User: The target is a rhodanese-like domain-containing protein from a Halobacteriales archaeon.

Target sequence: MSKTGSITSMELNDKIEAGENVQIIDVRPEQDYISGHIPGSINLPLSHFARDISTITFEPSIVVVCAIGESSLQAIRLLNSYSAVPQETEILNLIGGYHHWIFSISPT

Starting minibinder: SRAEEDKRFAISFREDLQEYNEPDQLELFRDLLYNFLEEFAEEGEDEESEMTEEEIEELMEMYESIIERVEEKLQ

Predicted structure:
Amino acid sequence: MSKTGSITSMELNDKIEAGENVQIIDVRPEQDYISGHIPGSINLPLSHFARDISTITFEPSIVVVCAIGESSLQAIRLLNSYSAVPQETEILNLIGGYHHWIFSISPT
Amino acid sequence: SRAEEDKRFAISFREDLQEYNEPDQLELFRDLLYNFLEEFAEEGEDEESEMTEEEIEELMEMYESIIERVEEKLQ
Repeated sequence: MSKTGSITSMELNDKIEAGENVQIIDVRPEQDYISGHIPGSINLPLSHFARDISTITFEPSIVVVCAIGESSLQAIRLLNSYSAVPQETEILNLIGGYHHWIFSISPT
Repeated sequence: SRAEEDKRFAISFREDLQEYNEPDQLELFRDLLYNFLEEFAEEGEDEESEMTEEEIEELMEMYESIIERVEEKLQ
């Protein structure tokens, strides 16, 4: 059974700065991702999430991010039951999404 | 607002539906859409919800309409 929960912006930024292996999946539309995204994150837009999910190699620790931290919960529910996600995988929601993100972002 | 964002997602979902042709992809997409419907139903029972009853009803209708189209493609 995968472990689900939430993570704050400060906690996630601490993990990034510490060099921890965290797979950050950004479910925002592509244009939002290109405009600026959490460094190291990959884009899997929610509108074609189900179409493209099979292209992802999932890692043991995943954080899912959207604009405000609500729609990412629906993607997390899907990941929880998806066969390619190992049962031990930790899947966290970024609380408040990009709305609460005050740290570095990567420009396109 | 949250309701406006969920409506924009619905528009994107409806537009991208034509790119879903494989049955297993369509089934997964339907599961995702049902996750949204469950959230909207929970919001309708929550007195502290940021969304009005009208907004919730409109969202549920939009997402149910998309699910209907998905099910037509699965048939």

Expert: All structures and outcomes here are computed rather than measured, with each substitution's effect inferred from how a prediction model rates the interface.

User: What does Q25E/F29L do?

Expert: The predicted effect is strongly positive, and this variant becomes the running best. Both positions lie in the binder's second helix. Gln25 rests against the target's Arg51 and hydrogen bonds to its backbone; Glu25 keeps only the packing, but its negative charge plausibly suits the arginine. Leu29, like the larger Phe29, just grazes the target's Ala50. Neither substitution can be credited alone.

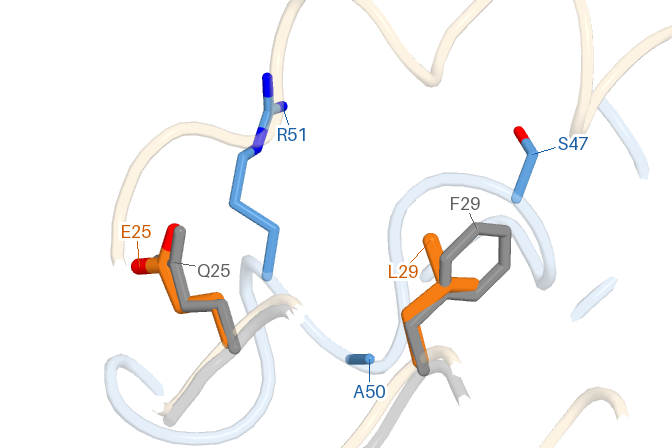
Q25E/F29L with target residues Ser47, Ala50 and Arg51, showing old side chains in gray, new ones in orange and the target's residues in blue. The close-ups each come from a single predicted structure, whose polar contacts are dashed; the text goes by what most predictions agree on, which may be fewer bonds.

User: What about E25M at that same position?

Expert: Computed binding goes down sharply. Met25 has no lasting contact with the target, where Glu25 lay against Arg51. Further along the helix, the binder's Asn35 loses its hydrogen bonds to the target's Gln74 and Arg77, and its Phe36 leaves Ser71. A polar, perhaps preferably acidic, residue at 25 may help keep this helix seated.

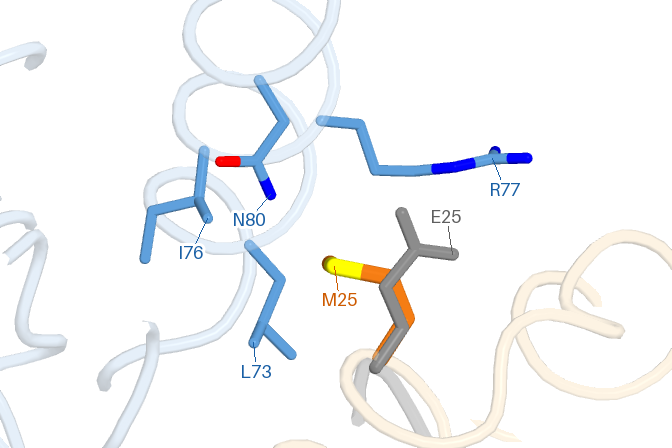
E25M with target residues Leu73, Ile76, Arg77 and Asn80, the old binder overlaid on the new pose.

User: How does L28M/L29K fare?

Expert: It is predicted to be very damaging. In the second helix, Met28 keeps the leucine's contacts with the target's Ala50 and Tyr82 and adds Leu78, while Lys29 hydrogen bonds to the backbone of the target's Ser47. However, the binder's Asp16 gives up its hydrogen bonds to Ser47 and His48, pairing with Arg51 instead, and the binder's Tyr20 loses its bond to the Ser47 backbone. Those losses seem to outweigh the new contacts, though either substitution could be responsible.

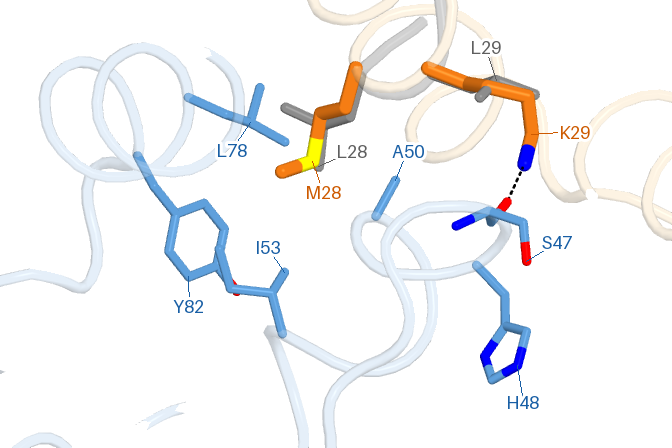
L28M/L29K with target residues including Ser47, His48, Ala50, Leu78 and Tyr82.

User: And F9I, in the first helix?

Expert: This is predicted to be advantageous, so Ile9 joins the running best. Phe9 touches the target's Leu46 and Ser71, whereas Ile9 touches only Leu46. Meanwhile, the binder's Leu32 gains contact with the target's Phe49. A smaller hydrophobic side chain may let the two helices settle more comfortably around Leu46.

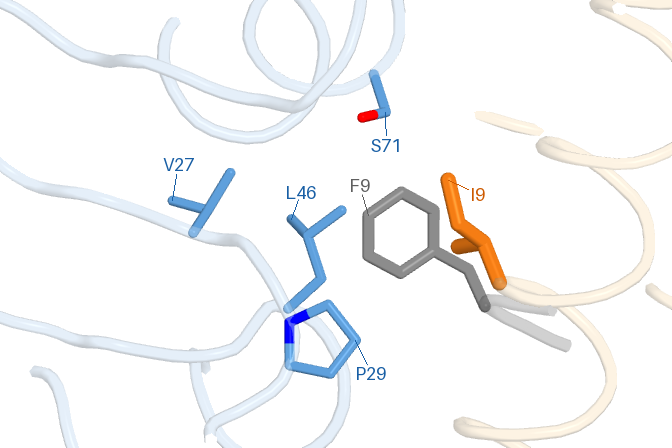
F9I with target residues Val27, Pro29, Leu46 and Ser71.

User: What happens with R2M?

Expert: It is predicted to be tolerated, with no real gain, so Arg2 stays. At the start of the first helix, the arginine lies against the target's Ile68 and Glu70; Met2 keeps only Ile68. The binder's Glu39 also ceases to sit near the like-charged Glu70. These changes may offset each other, or simply matter little.

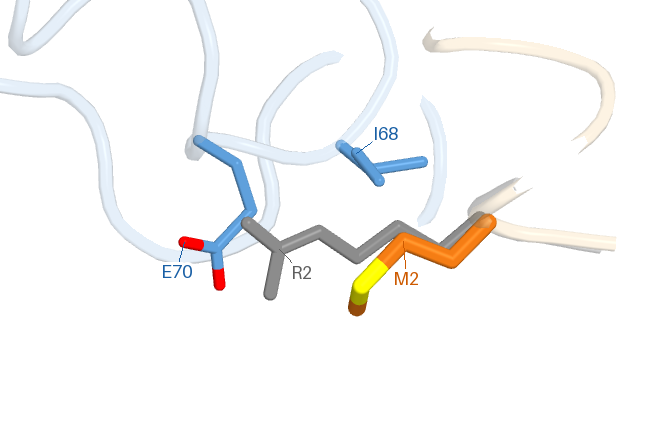
R2M with target residues Ile68 and Glu70.

User: What is the effect of D16N?

Expert: The predicted effect is severely negative. Asp16, in the first helix, nestles against the target's Ser47 and His48 and hydrogen bonds to both. With Asn16, the model cannot place the binder reliably, so there are no new contacts to interpret. Asparagine is nearly the same size, but it is neutral and swaps an accepting oxygen for a donating amide group. This suggests that the carboxylate itself matters.

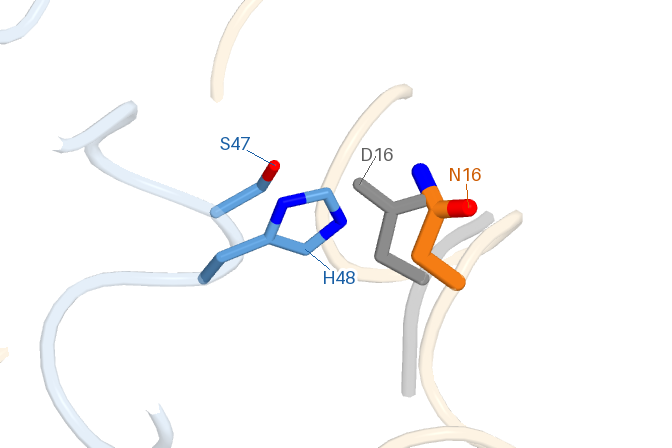
D16N with target residues Ser47 and His48, the variant overlaid on the earlier design's pose.

User: What does the charge reversal E39K do?

Expert: Computed binding is essentially unchanged, and Glu39 remains. This second-helix residue touches the target's Gln74 and sits close to its negatively charged Glu70. Lys39 keeps the Gln74 contact and removes the pairing of like charges. The repulsion apparently costs little, perhaps because water screens it.

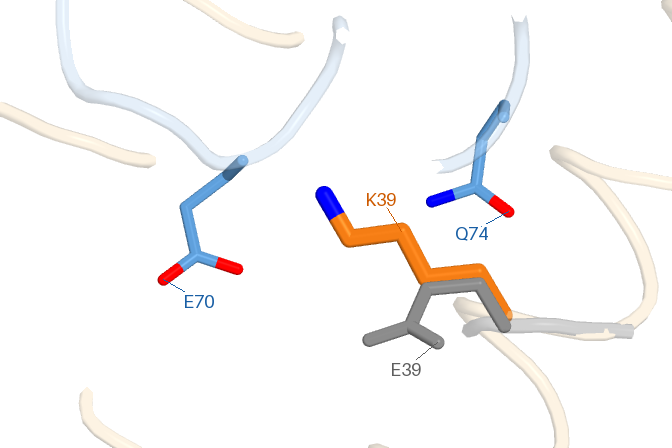
E39K with target residues Glu70 and Gln74.

User: How about E5L/F36Y?

Expert: Computed binding goes down steeply, and the binder adopts a different pose. Glu5, in the first helix, only brushes the target's Ala67, but Leu5 ends up against Ala50, Leu78 and Tyr82. Phe36, in the second helix, lies on the target's Leu46, Ser71 and Gln74; Tyr36 instead contacts Leu46 and Ser47, hydrogen bonding to the Leu46 backbone. The added hydroxyl may not fit the original site, but this pair cannot separate that from an effect of Leu5.

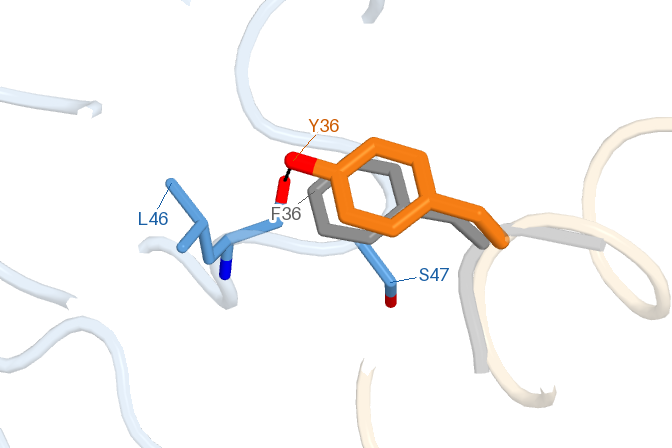
F36Y with target residues Leu46 and Ser47, the old binder overlaid on the new pose.

User: And R2N/F13Y, both in the first helix?

Expert: The pair is predicted to be highly damaging. Asn2 loses the arginine's hold on the target's Ile68 and Glu70. Phe13 rests on the target's Leu46 and Ser47, while Tyr13 also reaches His48 and Ala50 and hydrogen bonds to the backbone of Leu46, Phe49 and Ala50. Despite these additions, the binder's Asp16 loses its bonds to Ser47 and His48. The tyrosine may displace that anchor in satisfying its hydroxyl, though Asn2 could contribute too.

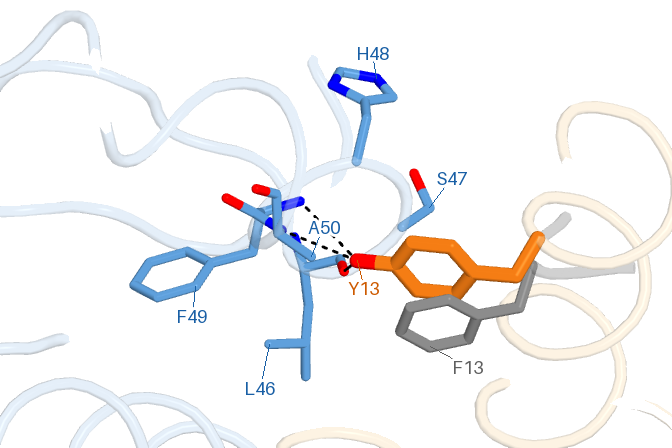
F13Y with target residues Leu46 through Ala50, the old binder overlaid on the new pose.

User: What comes of R14A/E68N?

Expert: The predicted effect is neutral, and neither is kept. The binder's position 14, in the first helix, and position 68, in the third, make no persistent target contact before or after, which likely explains the indifference.

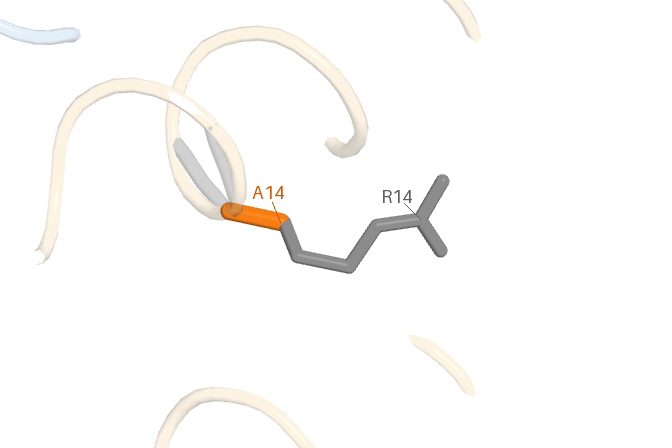
R14A, with no target residue near enough to be drawn.

User: What about R2W/D16F?

Expert: This is predicted to be severely damaging, and no trustworthy pose emerges. It replaces both Arg2, which meets the target's Ile68 and Glu70, and Asp16, which bonds to its Ser47 and His48. A phenyl ring cannot supply those hydrogen bonds. Since D16N alone also leaves the pose uncertain, losing the aspartate is the likelier cause, but Trp2 is not tested separately.

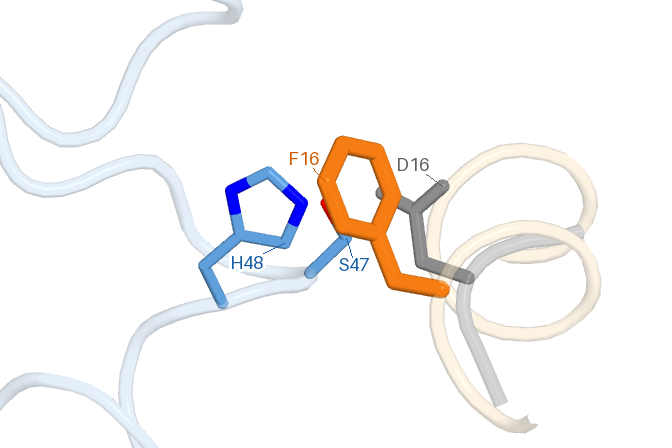
D16F with target residues Ser47 and His48, the variant overlaid on the earlier design's pose.

User: How does F36T/E39I turn out?

Expert: Computed binding goes down. Thr36 hydrogen bonds to the target's Gln74 but no longer reaches Leu46 or Ser71 as the phenylalanine does. Ile39 extends from Gln74 to the target's Leu73 and Arg77, and the binder's Arg2 and Glu42 form salt bridges with Glu70 and Arg77, respectively. However, the binder's Ile9 comes off Leu46 and its Asn35 off Gln74. Uncovering Leu46 probably costs more than the additions return, although the two substitutions are not separated.

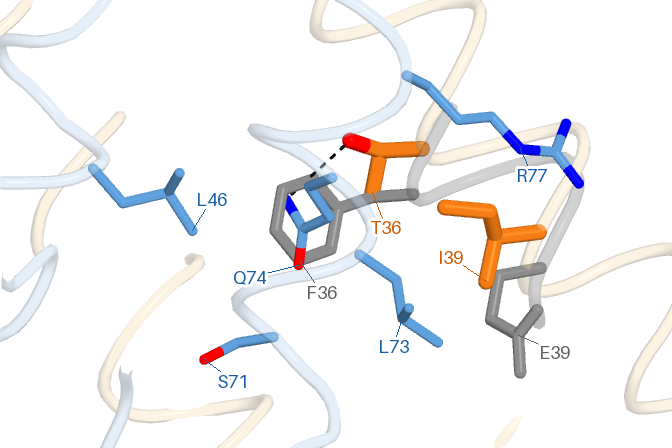
F36T/E39I with target residues Leu46, Ser71, Leu73, Gln74 and Arg77.

User: What does E19D/N35F do?

Expert: The predicted effect is positive, and both substitutions enter the running best. In the first helix, Glu19 hydrogen bonds to the target's His48 and forms a salt bridge with Arg51; the shorter Asp19 loses the bridge but keeps the bond and rests against His48. In the second helix, Phe35 gives up the asparagine's hydrogen bonds to the target's Gln74 and Arg77, still lies on both, and also reaches Leu78.

Elsewhere, the binder's Tyr20 gains packing against Ser47, its Asp16 loses the His48 bond, and its Leu32 leaves Phe49. A ring covering Leu78 and the nonpolar parts of Gln74 and Arg77 could explain the gain, but so could a closer fit at His48.

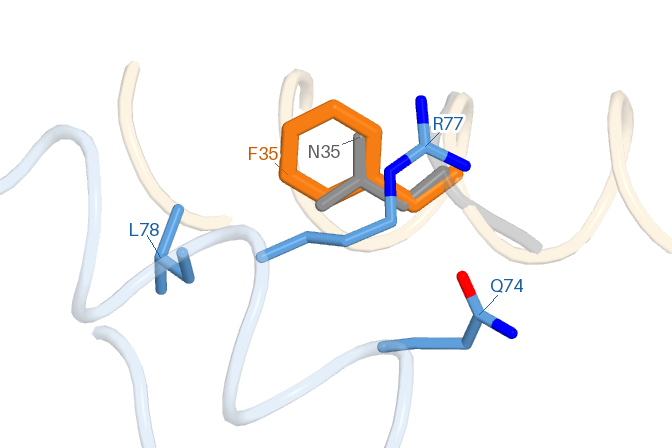
N35F with target residues Gln74, Arg77 and Leu78.

User: And S12H?

Expert: Computed binding holds about level, so Ser12 stays. This first-helix serine only skims the target's Ser47, while His12 leans on its Pro29. The binder's Arg2 gains a salt bridge with Glu70 and its Glu5 meets Ile68, but these extra contacts bring no clear predicted benefit.

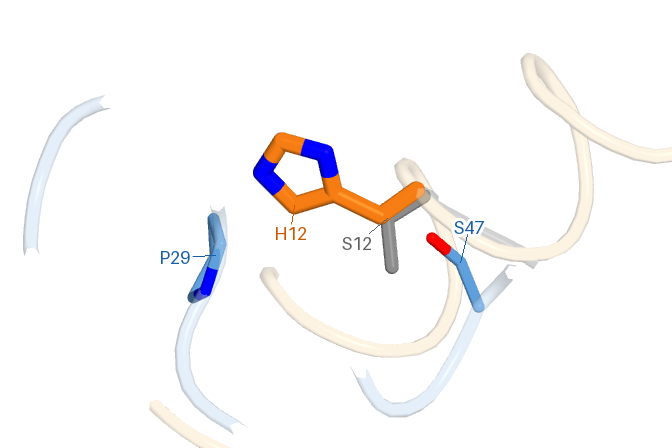
S12H with target residues Pro29 and Ser47.

User: What happens with E5L/E39N?

Expert: It is predicted to be tolerated, without improvement, and is not carried forward. Leu5 settles on the target's Ala67 and Ile68, where Glu5 hardly reaches Ala67. Asn39 touches the target's Gln74 and removes the like charge near Glu70, and the binder's Leu32 regains Phe49. Because Leu5 is accepted here, Tyr36 becomes the stronger suspect in E5L/F36Y, although the backgrounds differ.

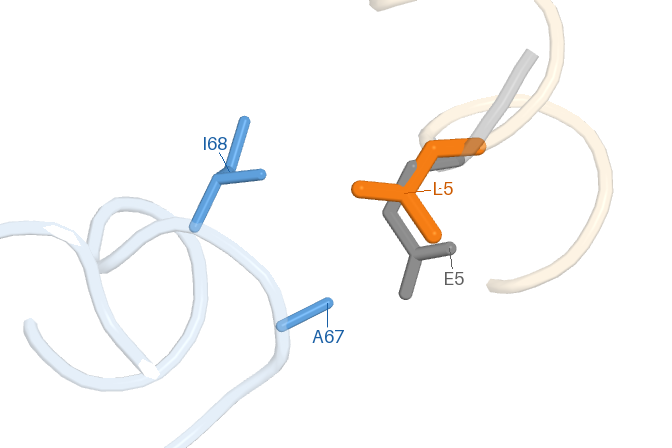
E5L with target residues Ala67 and Ile68.

User: How does Y20K fare?

Expert: Computed binding goes down drastically. Tyr20, in the loop between the binder's first two helices, spreads over the target's Ser47, His48, Ala50 and Arg51 and hydrogen bonds to the backbone of Ser47 and Arg51. With Lys20, the model finds no dependable placement. A flexible lysine presumably cannot replace the ring's broad surface, and its positive charge may be unwelcome beside Arg51.

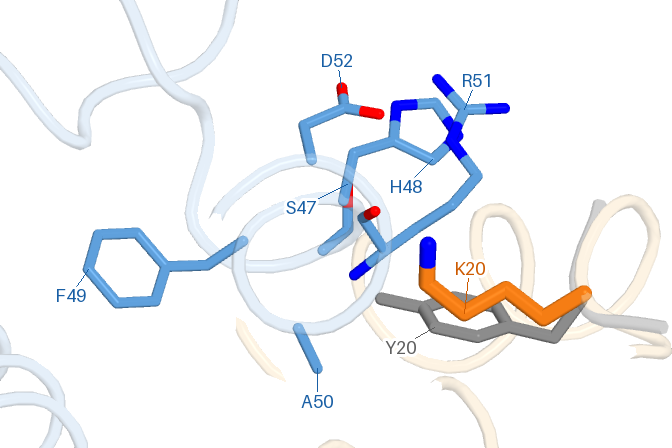
Y20K with target residues Ser47 through Asp52, the variant overlaid on the earlier design's pose.

User: Which design is best overall?

Expert: It is the one carrying F9I/E19D/Q25E/F29L/N35F. Its predicted binding is far better than that of the starting design, and its interface is modelled with confidence.

Final sequence: SRAEEDKRIAISFREDLQDYNEPDELELLRDLLYFFLEEFAEEGEDEESEMTEEEIEELMEMYESIIERVEEKLQ

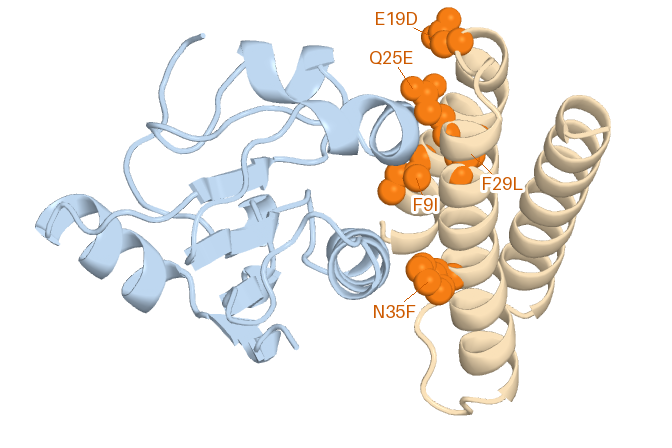
The whole final complex, with the target in pale blue, the binder in pale orange and side chains that differ from the start as orange spheres.

User: What does this target want from a binder?

Expert: The predictions favor a precise fit against the target's stretch from Ser47 to Arg51. That means a carboxylate at binder position 16 bonding to Ser47, a tyrosine at 20 combining broad packing with backbone hydrogen bonds, and a glutamate at 25 beside Arg51. Asp19, against His48, fits here too.

They also favor hydrophobic cover nearby: the binder's Ile9, Phe13 and Phe36 around the target's Leu46, Leu28 on Ala50 and Tyr82, and Leu32 and Phe35 over Gln74 and Leu78. The benefits of Asp19, Leu29 and Phe35 are seen only in pairs. Binder positions 2, 5, 12, 14, 39 and 68 accept some changes without predicted gain.

The predictions argue against removing the carboxylate at 16, or placing lysine at 20 or methionine at 25. With less certainty, since they come in pairs, they disfavor L28M/L29K, tyrosine at 13 or 36, and threonine at 36. Variants that add contacts while pulling Asp16 off Ser47 or uncovering Leu46 are predicted to bind less well.